# Side-chain swaps in a minibinder against angiopoietin 2b

The target is angiopoietin 2b from Percomorphaceae.

Target sequence: MLVFRHVNRLLALEARYGKELQGLQSEKQQLQDLLERQSSLVTQLQGELGSSTLNSTTLQKQQAVLTDTVQQLLAKVSQKKSLTFRDCADILRSGVKESGVYPIHLYNTTQDVKVFCDMKTRGGGWTVVQHRRNGSVDFHRAITKSISDS

Starting binder sequence: MSRRDRVNAQRAELMRRMEALARAQGRPPSLRQIRRIYDDIRSPELEFLIGPDPDNPDRPYALVRPAQ

Here is the predicted structure of the unmutated complex.
């Protein structure tokens, strides 16, 4: 009678472990199926990221071309504006508020000269015809070069 | 000839005379010499301001612009 109880307990344990093993194998299969689905999704996302990167690179190249074109146009506009400015009053009217050296087109010449503009004194727009002797563009030397070029 | 062309020509003549004087005397014109040249040109279309440079009072600062 005691031997029957031990055999029945062993058989019950074998049945329980067999059921647990089948459950673990089922869970393993479910995890393998999930892993395959995630792997497929990762591959798809990697493909989409690659296409997005190529599109971004193309847009960056187009932006660089546009930026260069705008810079060339700005340089041409600045050159044309300097050819039309006849004095510092013209430069002030264009919206320039900083005193400094600017190109102007002298009457009856084909070339611009650089002059100092005073934009501050009494409302600005002044062309300086005599400046301090400090620096490389002193009054005497600048006058002499202008005569020689004519 | 436009007013702007006359003003530009008058300024160019002022600068030319200042250059000629500086060359002849070997130094920049004085404040008195610049004022005399301006007065000789007799341009009502130029406004002229001359005096000590505000940043360096011991140096002349001669300015021109179109009269308002």
């Amino acid at each position: 009678m005691l031997v029957f109880r031990h055999v029945n307990r062993l058989l019950a344990l074998e049945a329980r472990y067999g059921k647990e093993l089948q459950g673990l194998q089922s869970e393993k299969q479910q995890l393998q199926d999930l892993l395959e689905r995630q792997s497929s999704l990762v591959t798809q996302l990697q493909g989409e990221l690659g296409s997005s990167t190529l599109n971004s690179t193309t847009l960056q190249k187009q932006q660089a071309v546009l930026t260069d074109t705008v810079q060339q146009l700005l340089a041409k506009v600045s050159q044309k504006k300097s050819l039309t400015f006849r004095d510092c009053a013209d430069i002030l009217r264009s919206g320039v508020k900083e005193s400094g050296v600017y190109p102007i087109h002298l009457y009856n010449t084909t070339q611009d000269v650089k002059v100092f503009c005073d934009m501050k004194t009494r409302g600005g727009g002044w062309t300086v015809v005599q400046h301090r002797r400090n620096g490389s563009v002193d009054f005497h030397r600048a006058i002499t070069k202008s005569i020689s070029d004519s | 000839m436009s007013r702007r062309d006359r003003v530009n020509a008058q300024r160019a003549e002022l600068m030319r005379r200042m250059e000629a004087l500086a060359r002849a005397q070997g130094r920049p014109p004085s404040l008195r010499q610049i004022r005399r040249i301006y007065d000789d040109i007799r341009s009502p279309e130029l406004e002229f301001l001359i005096g000590p440079d505000p940043d360096n009072p011991d140096r002349p600062y001669a300015l021109v612009r179109p009269a308002q």

Every structure and outcome here is a computer prediction, with nothing measured in a lab.

## 1. Tyr61→Arg/Ala62→Met

Both positions lie on the binder's second strand. Tyr61 hydrogen-bonds to target Asp118 and rests on Val128, while Ala62 pairs its backbone with target Val129 and Gln130.

The predicted outcome for target engagement is a large loss, with no reliable binding pose. Removing the ring or crowding the strand pairing could each be responsible. The starting design remains the parent sequence.

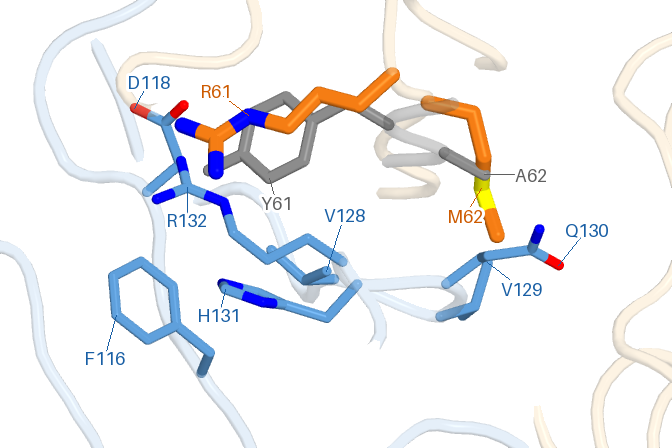
Tyr61→Arg/Ala62→Met overlaid on the parent's pose near target Asp118 and Val128 to Gln130, with old side chains gray, new ones orange and target residues blue. Only one of the repeated predictions is pictured each time, with dashes for its possible hydrogen bonds; the text follows the consensus of the predictions, so the two can differ.

## 2. Ala62→Leu

This swap changes only the alanine paired with target Val129 and Gln130.

It is predicted to be unfavorable for binding. Leu62 touches Val129 and keeps that backbone bond, but the bond to Gln130 goes, as does binder Tyr61's bond to target Asp118. A larger side chain probably keeps the strands from lying close together. Ala62 stays.

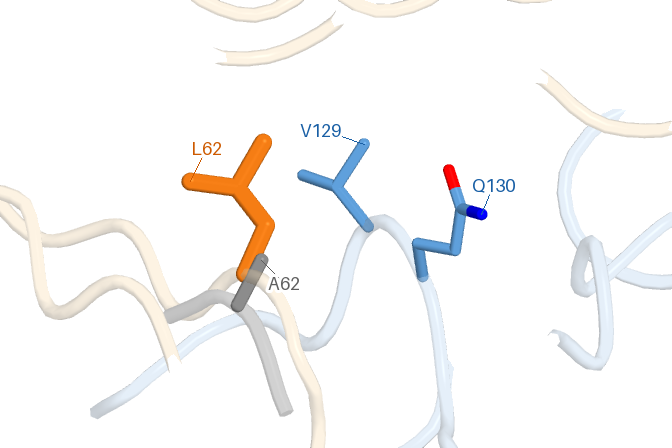
Ala62→Leu beside target Val129 and Gln130.

## 3. Ala9→Tyr/Ala20→Trp/Phe48→Trp

In the binder's first helix, Ala9 touches target Tyr107 and Ala20 has no consistent partner. Phe48, on the first strand, grazes target Trp126.

In the model, this variant sticks about as well as the parent sequence. Tyr9 still meets Tyr107, Trp20 finds no partner, and Trp48 only brushes Trp126. The added aromatic bulk seems to bury little new target surface, and none of it is kept.

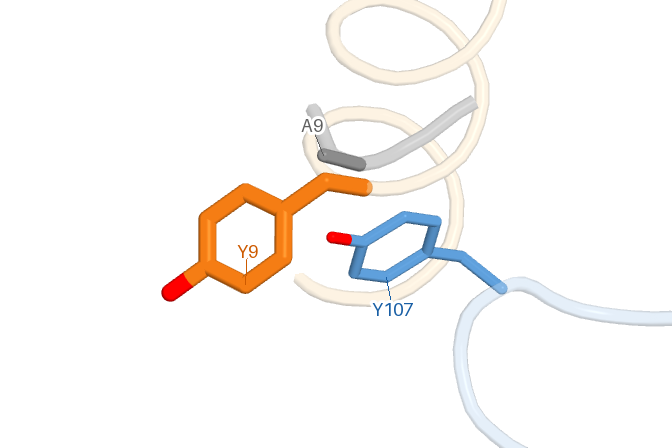
Ala9→Tyr beside target Tyr107.

## 4. Ala9→Arg

The same helix alanine, against target Tyr107, becomes a long, positively charged residue.

The predicted call is better. Arg9 contacts the same tyrosine and adds no new partner, so the contacts alone don't explain the gain. Arginine can lie along an aromatic ring and form a cation–π interaction, which is one possibility. This variant becomes the parent sequence.

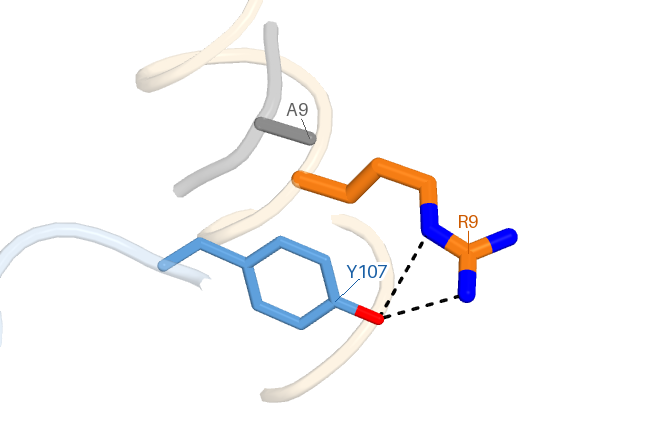
Ala9→Arg beside target Tyr107.

## 5. Arg65→Val

Arg65, on the binder's second strand, hydrogen-bonds to the backbone of target Arg122 and Gly124 and lies against Gly125 and Trp126.

With valine here, the binder is expected to grip far worse, and no convincing pose emerges. Valine is short and has no side-chain hydrogen-bond donors, so it likely cannot secure this glycine-rich target loop. Arg65 stays.

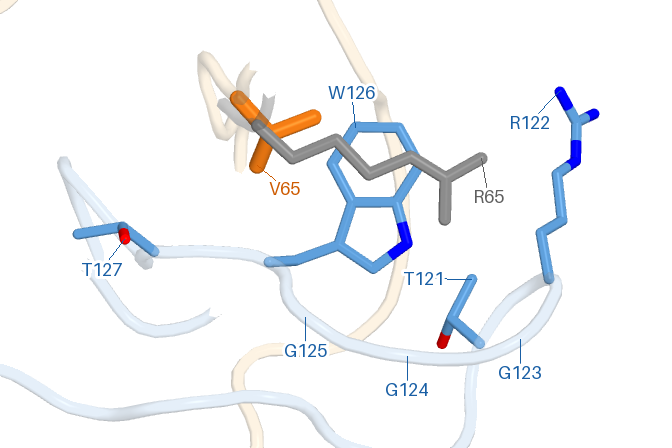
Arg65→Val overlaid on the parent's pose, near target Arg122 to Trp126.

## 6. Asp5→Gly/Leu63→Phe/Arg65→Ala

Binder Asp5, in the first helix, forms a salt bridge with target Arg86. Leu63, on the second strand, sits on target Trp126 and Val128, and Arg65 holds the neighboring target loop.

Following these swaps, the binder is predicted to bind much less tightly, without a dependable pose. Losing Arg65 could be enough, given the valine result, though the other two swaps may contribute. All three are dropped.

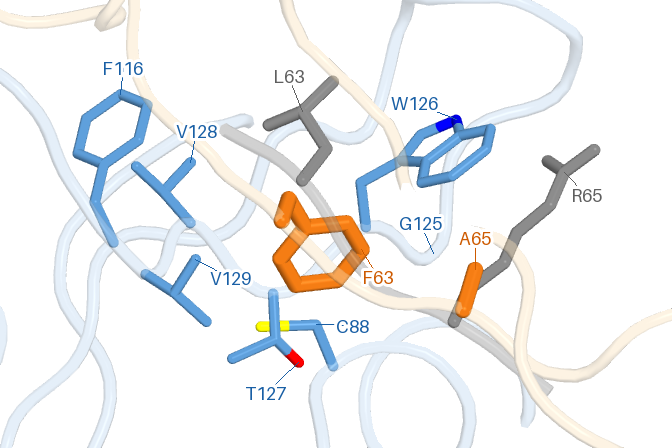
Leu63→Phe/Arg65→Ala overlaid on the parent's pose, near target Gly125 to Val129.

## 7. Glu47→Phe

Glu47, on the binder's first strand, lies against target Trp126.

The modelled outcome is a large loss of engagement, and the binder cannot be placed with confidence. Pairing a ring with tryptophan sounds attractive, but this spot may need glutamate's flexibility or charge. The single parent contact doesn't settle which. Glu47 is retained.

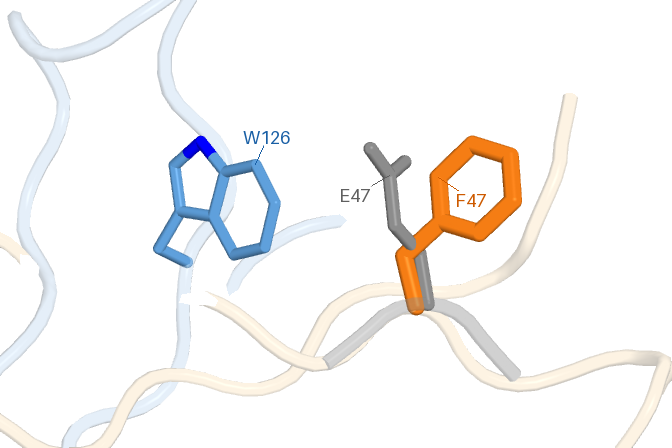
Glu47→Phe beside target Trp126.

## 8. Arg27→Gln/Glu47→Pro/Asp53→Thr

Two of these are binder loop residues: Arg27 has no regular target contact, and Asp53 skims target Arg132. Glu47 is the strand residue against target Trp126.

The combination is computed to be strongly unfavorable for binding, again leaving no reliable pose. Proline is the natural suspect, since it removes the glutamate and a backbone NH that strands use for pairing, but its effect isn't isolated. The parent sequence stands.

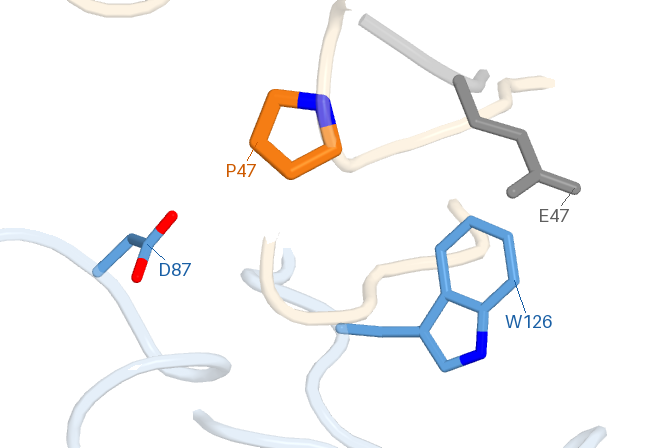
Glu47→Pro overlaid on the parent's pose, near target Asp87 and Trp126.

## 9. Leu21→Asp/Pro29→Leu

Binder Leu21, in the first helix, makes no lasting target contact. Pro29, in the following loop, has a backbone hydrogen bond to target Gln130.

This variant is predicted to stick far worse than the parent sequence. It adopts a different pose, with Leu29 against target Ile104, Val115 and Thr127 and backbone-paired with Gln130, while Asp21 has no partner. Those new contacts apparently don't compensate for the rearrangement, and the variant is set aside.

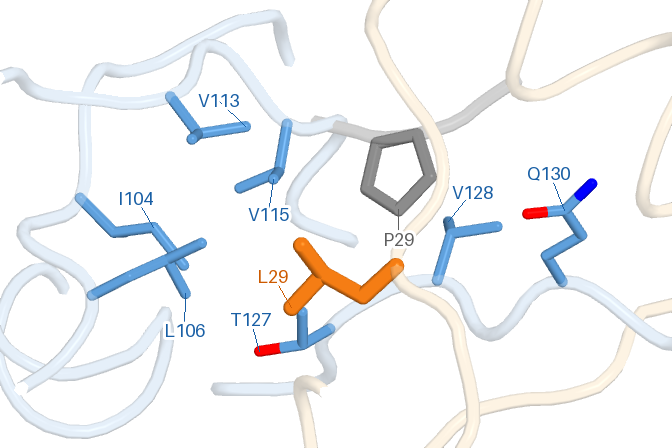
Pro29→Leu with the old binder overlaid on the new pose, near target Ile104, Val115, Thr127 and Gln130.

## 10. Ala24→Asp/Pro60→Gly

Neither Ala24, in the binder's first helix, nor Pro60, on its second strand, consistently touches the target.

The computed call is no real difference. Gly60, which has the backbone NH that proline lacks, pairs with the backbone of target Arg132. Asp24 finds no partner, and binder Asp5 loses its salt bridge to target Arg86. Gain and loss may cancel, and neither swap is kept.

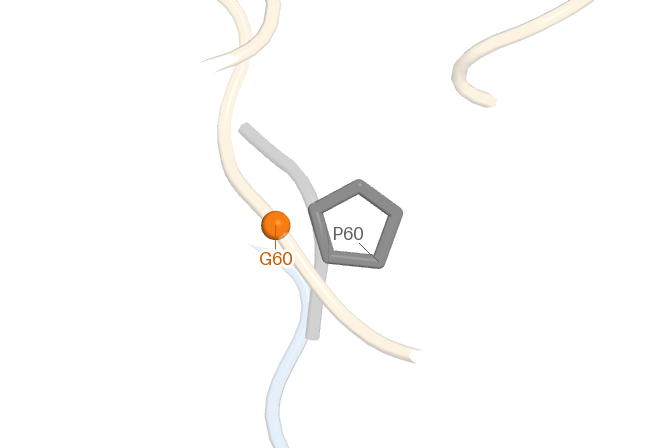
Pro60→Gly, with no target residue close enough to be drawn.

## 11. Leu31→Thr/Glu47→Phe/Val64→Leu

Leu31, in the binder's second helix, brushes target Gln130, and Glu47 meets target Trp126. Val64, on the second strand, pairs its backbone with target Thr127 and touches Val129.

With these swaps, the modelled grip is far weaker and no credible pose is found. Glu47→Phe does this alone, so we learn little about the other two. The parent sequence is unchanged.

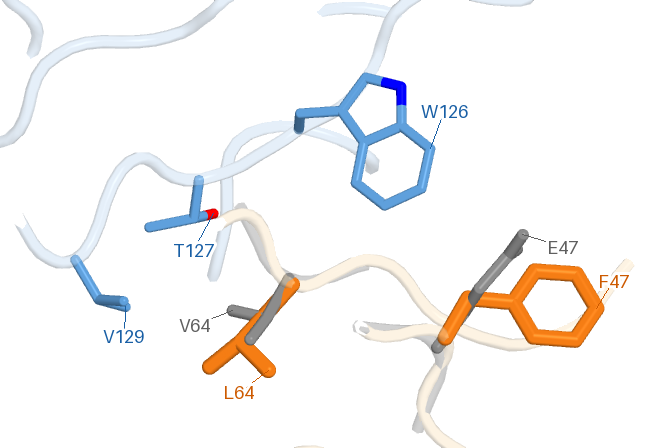
Val64→Leu/Glu47→Phe overlaid on the parent's pose, near target Trp126, Thr127 and Val129.

## 12. Arg11→Ile/Gln25→Asn

Both sit in the binder's first helix. Arg11 forms a salt bridge with target Asp87 and a hydrogen bond to the Arg86 backbone, while Gln25 has no regular partner.

Following this pair, the binder is expected to bind more tightly. Ile11 only grazes target Asp87 and Leu106, and Asn25 stays out of contact. However, binder Asn8 now hydrogen-bonds to the backbone of target Arg86 and His105 and touches Leu106. Removing the long arginine may let the helix settle closer, although neither swap is tested alone. Both join the parent sequence.

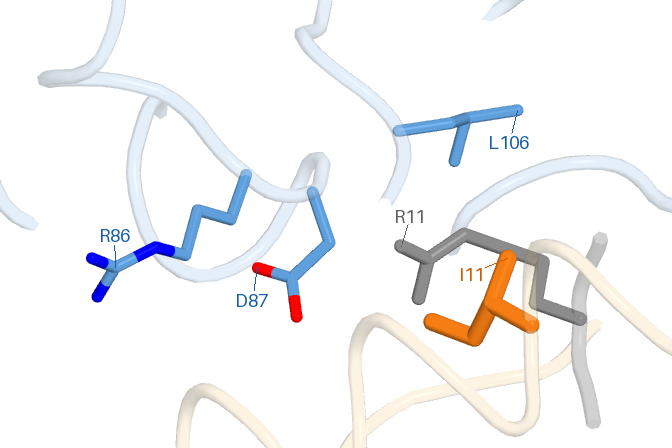
Arg11→Ile near target Arg86, Asp87 and Leu106.

## 13. Glu13→Arg

This swap reverses the charge at a position in the binder's first helix with no steady hold on the target.

The predicted outcome for engagement is essentially no change. Arg13 has no partner either, which probably explains the tolerance. Binder Tyr61 regains contacts with target Asp118 and Val128, to no clear benefit. Glu13 stays.

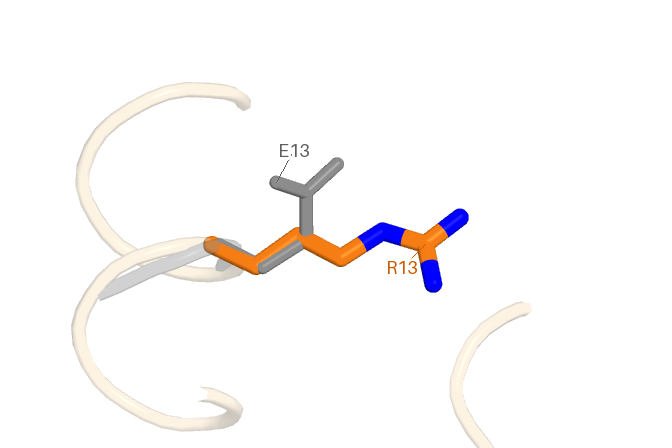
Glu13→Arg, with no target residue near enough to be shown.

## 14. Arg4→Lys/Ile34→Glu/Ala62→Val

Arg4, in the binder's first helix, forms a salt bridge with target Asp90, close to the like charges of Arg86 and Arg93. Ile34, in the second helix, grazes target Val129, and Ala62 pairs with that valine's backbone.

The set is predicted to be unfavorable for binding. Lys4 keeps the salt bridge, Val62 keeps the backbone bond, and Glu34 loses contact. These small changes don't identify a cause, though extra bulk at 62 would fit the leucine result. None is carried forward.

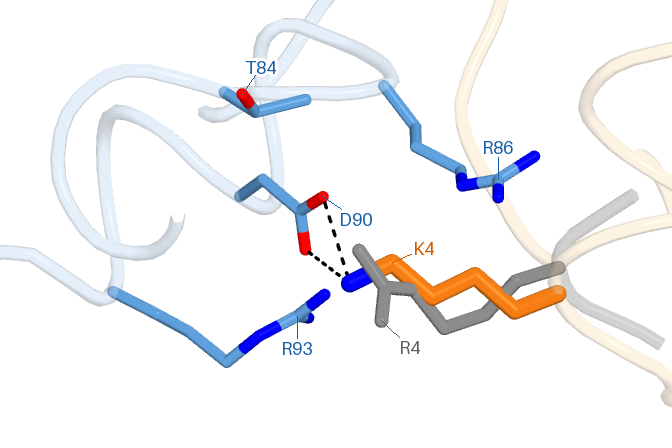
Arg4→Lys near target Arg86, Asp90 and Arg93.

## 15. Met18→Phe/Leu21→Asp/Pro29→Leu

Met18, in the binder's first helix, lies on target Val129 and Gln130. In the current parent sequence, neither helix residue Leu21 nor loop residue Pro29 has a consistent target contact.

The binder bearing these swaps is predicted to stick better. Phe18 covers the same two target residues, Leu29 makes a backbone hydrogen bond to Gln130, and Asp21 remains unengaged. Binder Tyr61 and Ala62 also gain contacts with target Val128 and Gln130, respectively.

Two of these swaps fared far worse in variant 9. Phenylalanine's rigid ring may steady the pose, but the parent has also gained Ile11 and Asn25 since then, so Phe18 can't take sole credit. All three enter the parent sequence.

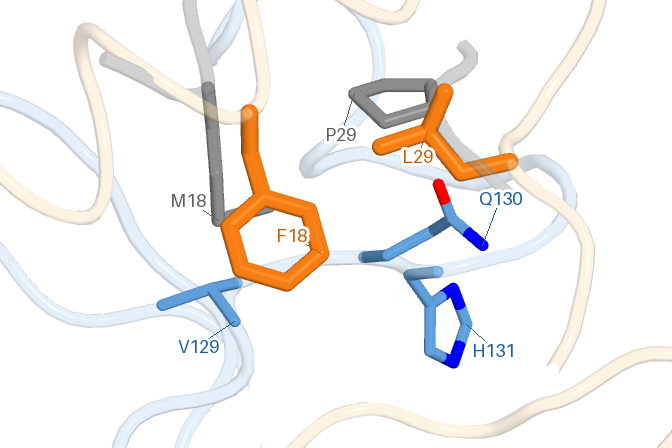
Met18→Phe/Pro29→Leu near target Val129, Gln130 and His131.

## 16. Met15→Ile

Met15 reaches from the binder's first helix into a hydrophobic patch of target Leu106, Val115, Val129 and Ile143.

The modelled call is about the same. The shorter, branched isoleucine keeps only the Leu106 contact, which suggests that filling the whole patch isn't essential. Met15 is retained.

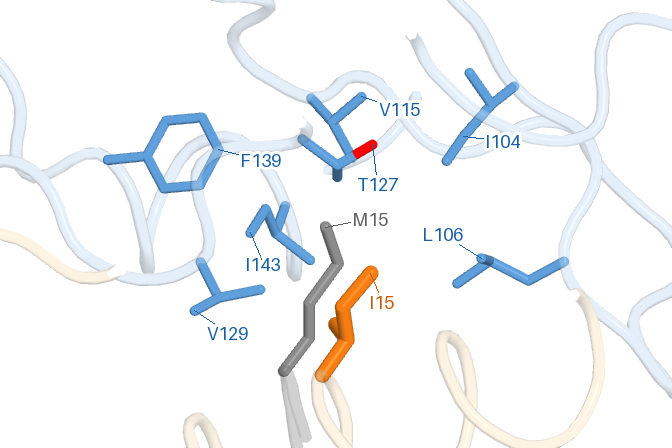
Met15→Ile among target Leu106, Val115, Val129 and Ile143.

## 17. Asn8→Gln

Asn8, in the binder's first helix, hydrogen-bonds to the backbone of target Arg86, His105 and Tyr107, and also touches Leu106.

With glutamine, the predicted grip is about the same. Gln8 gives up those backbone bonds, but still touches Arg86 and hydrogen-bonds to target Asp90, while binder Asp5 picks up Tyr107. The longer amide seems to find an equivalent arrangement. Asn8 stays.

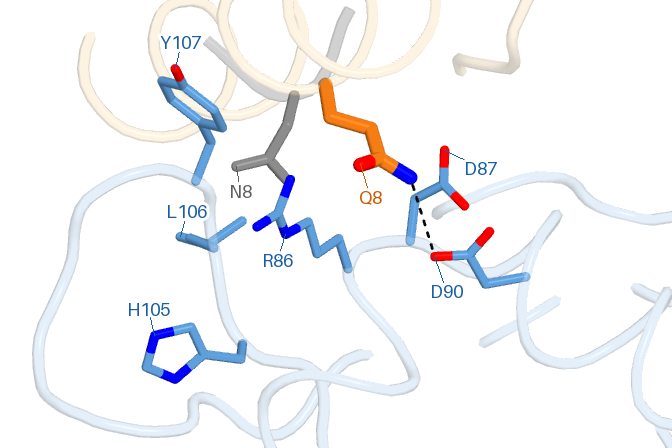
Asn8→Gln near target Arg86, Asp90 and His105 to Tyr107.

## 18. Asp5→Ile/Ala12→Val/Ala62→Asp

In the binder's first helix, Asp5 forms a salt bridge with target Arg86 and Ala12 touches target Leu106. On the second strand, Ala62 pairs with target Val129 and Gln130.

Following these swaps, the binder is computed to bind far less tightly, with no trustworthy pose. Aspartate adds bulk and charge at the strand pairing, a plausible cause, though the lost salt bridge or the larger Val12 could also matter. The parent sequence holds.

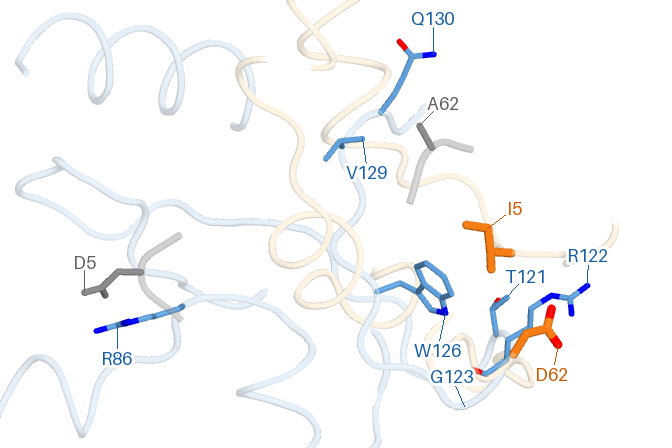
Ala62→Asp/Asp5→Ile overlaid on the parent's pose, near target Arg86, Val129 and Gln130.

## 19. Asn8→Gln/Phe18→Gln

Both are in the binder's first helix, where Asn8 bonds to the target backbone at Arg86, His105 and Tyr107, and Phe18 covers target Val129 and Gln130.

The predicted outcome for engagement is a loss, and the pose shifts. Of the three backbone bonds, Gln8 keeps only the one to His105. Gln18 touches Val129 and bonds to its backbone, but binder Leu29 loses its bond to Gln130 and Ala62 no longer rests against that residue. Since Asn8→Gln alone is neutral, replacing the hydrophobic ring is the likelier cause. Neither swap is kept.

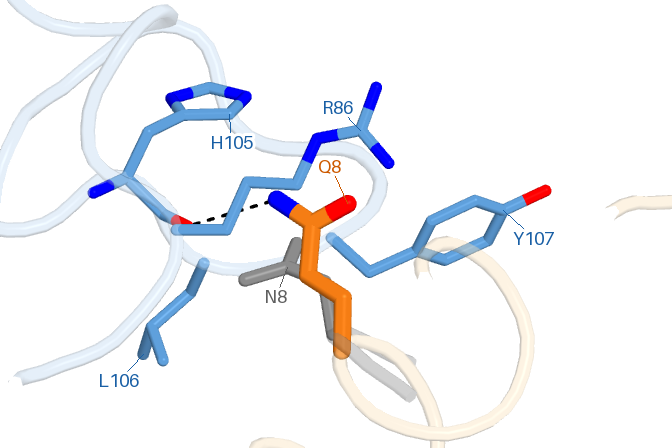
Asn8→Gln near target Arg86, His105, Leu106 and Tyr107.

## The best design and what the target wants

Variant 15 is the best overall, with a confidently modelled interface and far better predicted binding than the start. It carries Ala9→Arg/Arg11→Ile/Met18→Phe/Leu21→Asp/Gln25→Asn/Pro29→Leu.

Final binder sequence: MSRRDRVNRQIAELMRRFEADARANGRPLSLRQIRRIYDDIRSPELEFLIGPDPDNPDRPYALVRPAQ

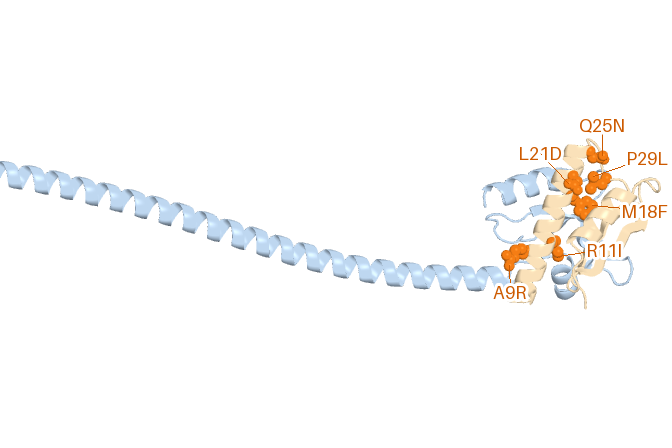
The whole final complex, with the target pale blue, the binder pale orange and side chains that differ from the start as orange spheres.

The predictions favor a binder strand paired with target Thr127 to Gln130. Keep binder position 62 small, since every variant with a larger residue there does worse. They also favor Arg65 for bonding to the target backbone at Arg122 and Gly124, and Glu47 beside target Trp126. Tyr61, Leu63 and Val64 line this interface too, but are never tested individually.

Along the binder's first helix, the models favor Arg9 against target Tyr107, an amide at 8, and a hydrophobic residue at 18 over target Val129 and Gln130. Either methionine or isoleucine serves at 15. Ile11, introduced with Asn25, suggests that the salt bridge to target Asp87 is dispensable, while changes at the non-contacting positions 13, 20 and 24 show no benefit.

On these predictions, avoid bulk or charge at binder position 62, short nonpolar residues at 65, phenylalanine or proline at 47, and glutamine at 18. Treat Asp21 and Leu29 as dependent on context: they are favored only in the design that also carries Ile11, Phe18 and Asn25.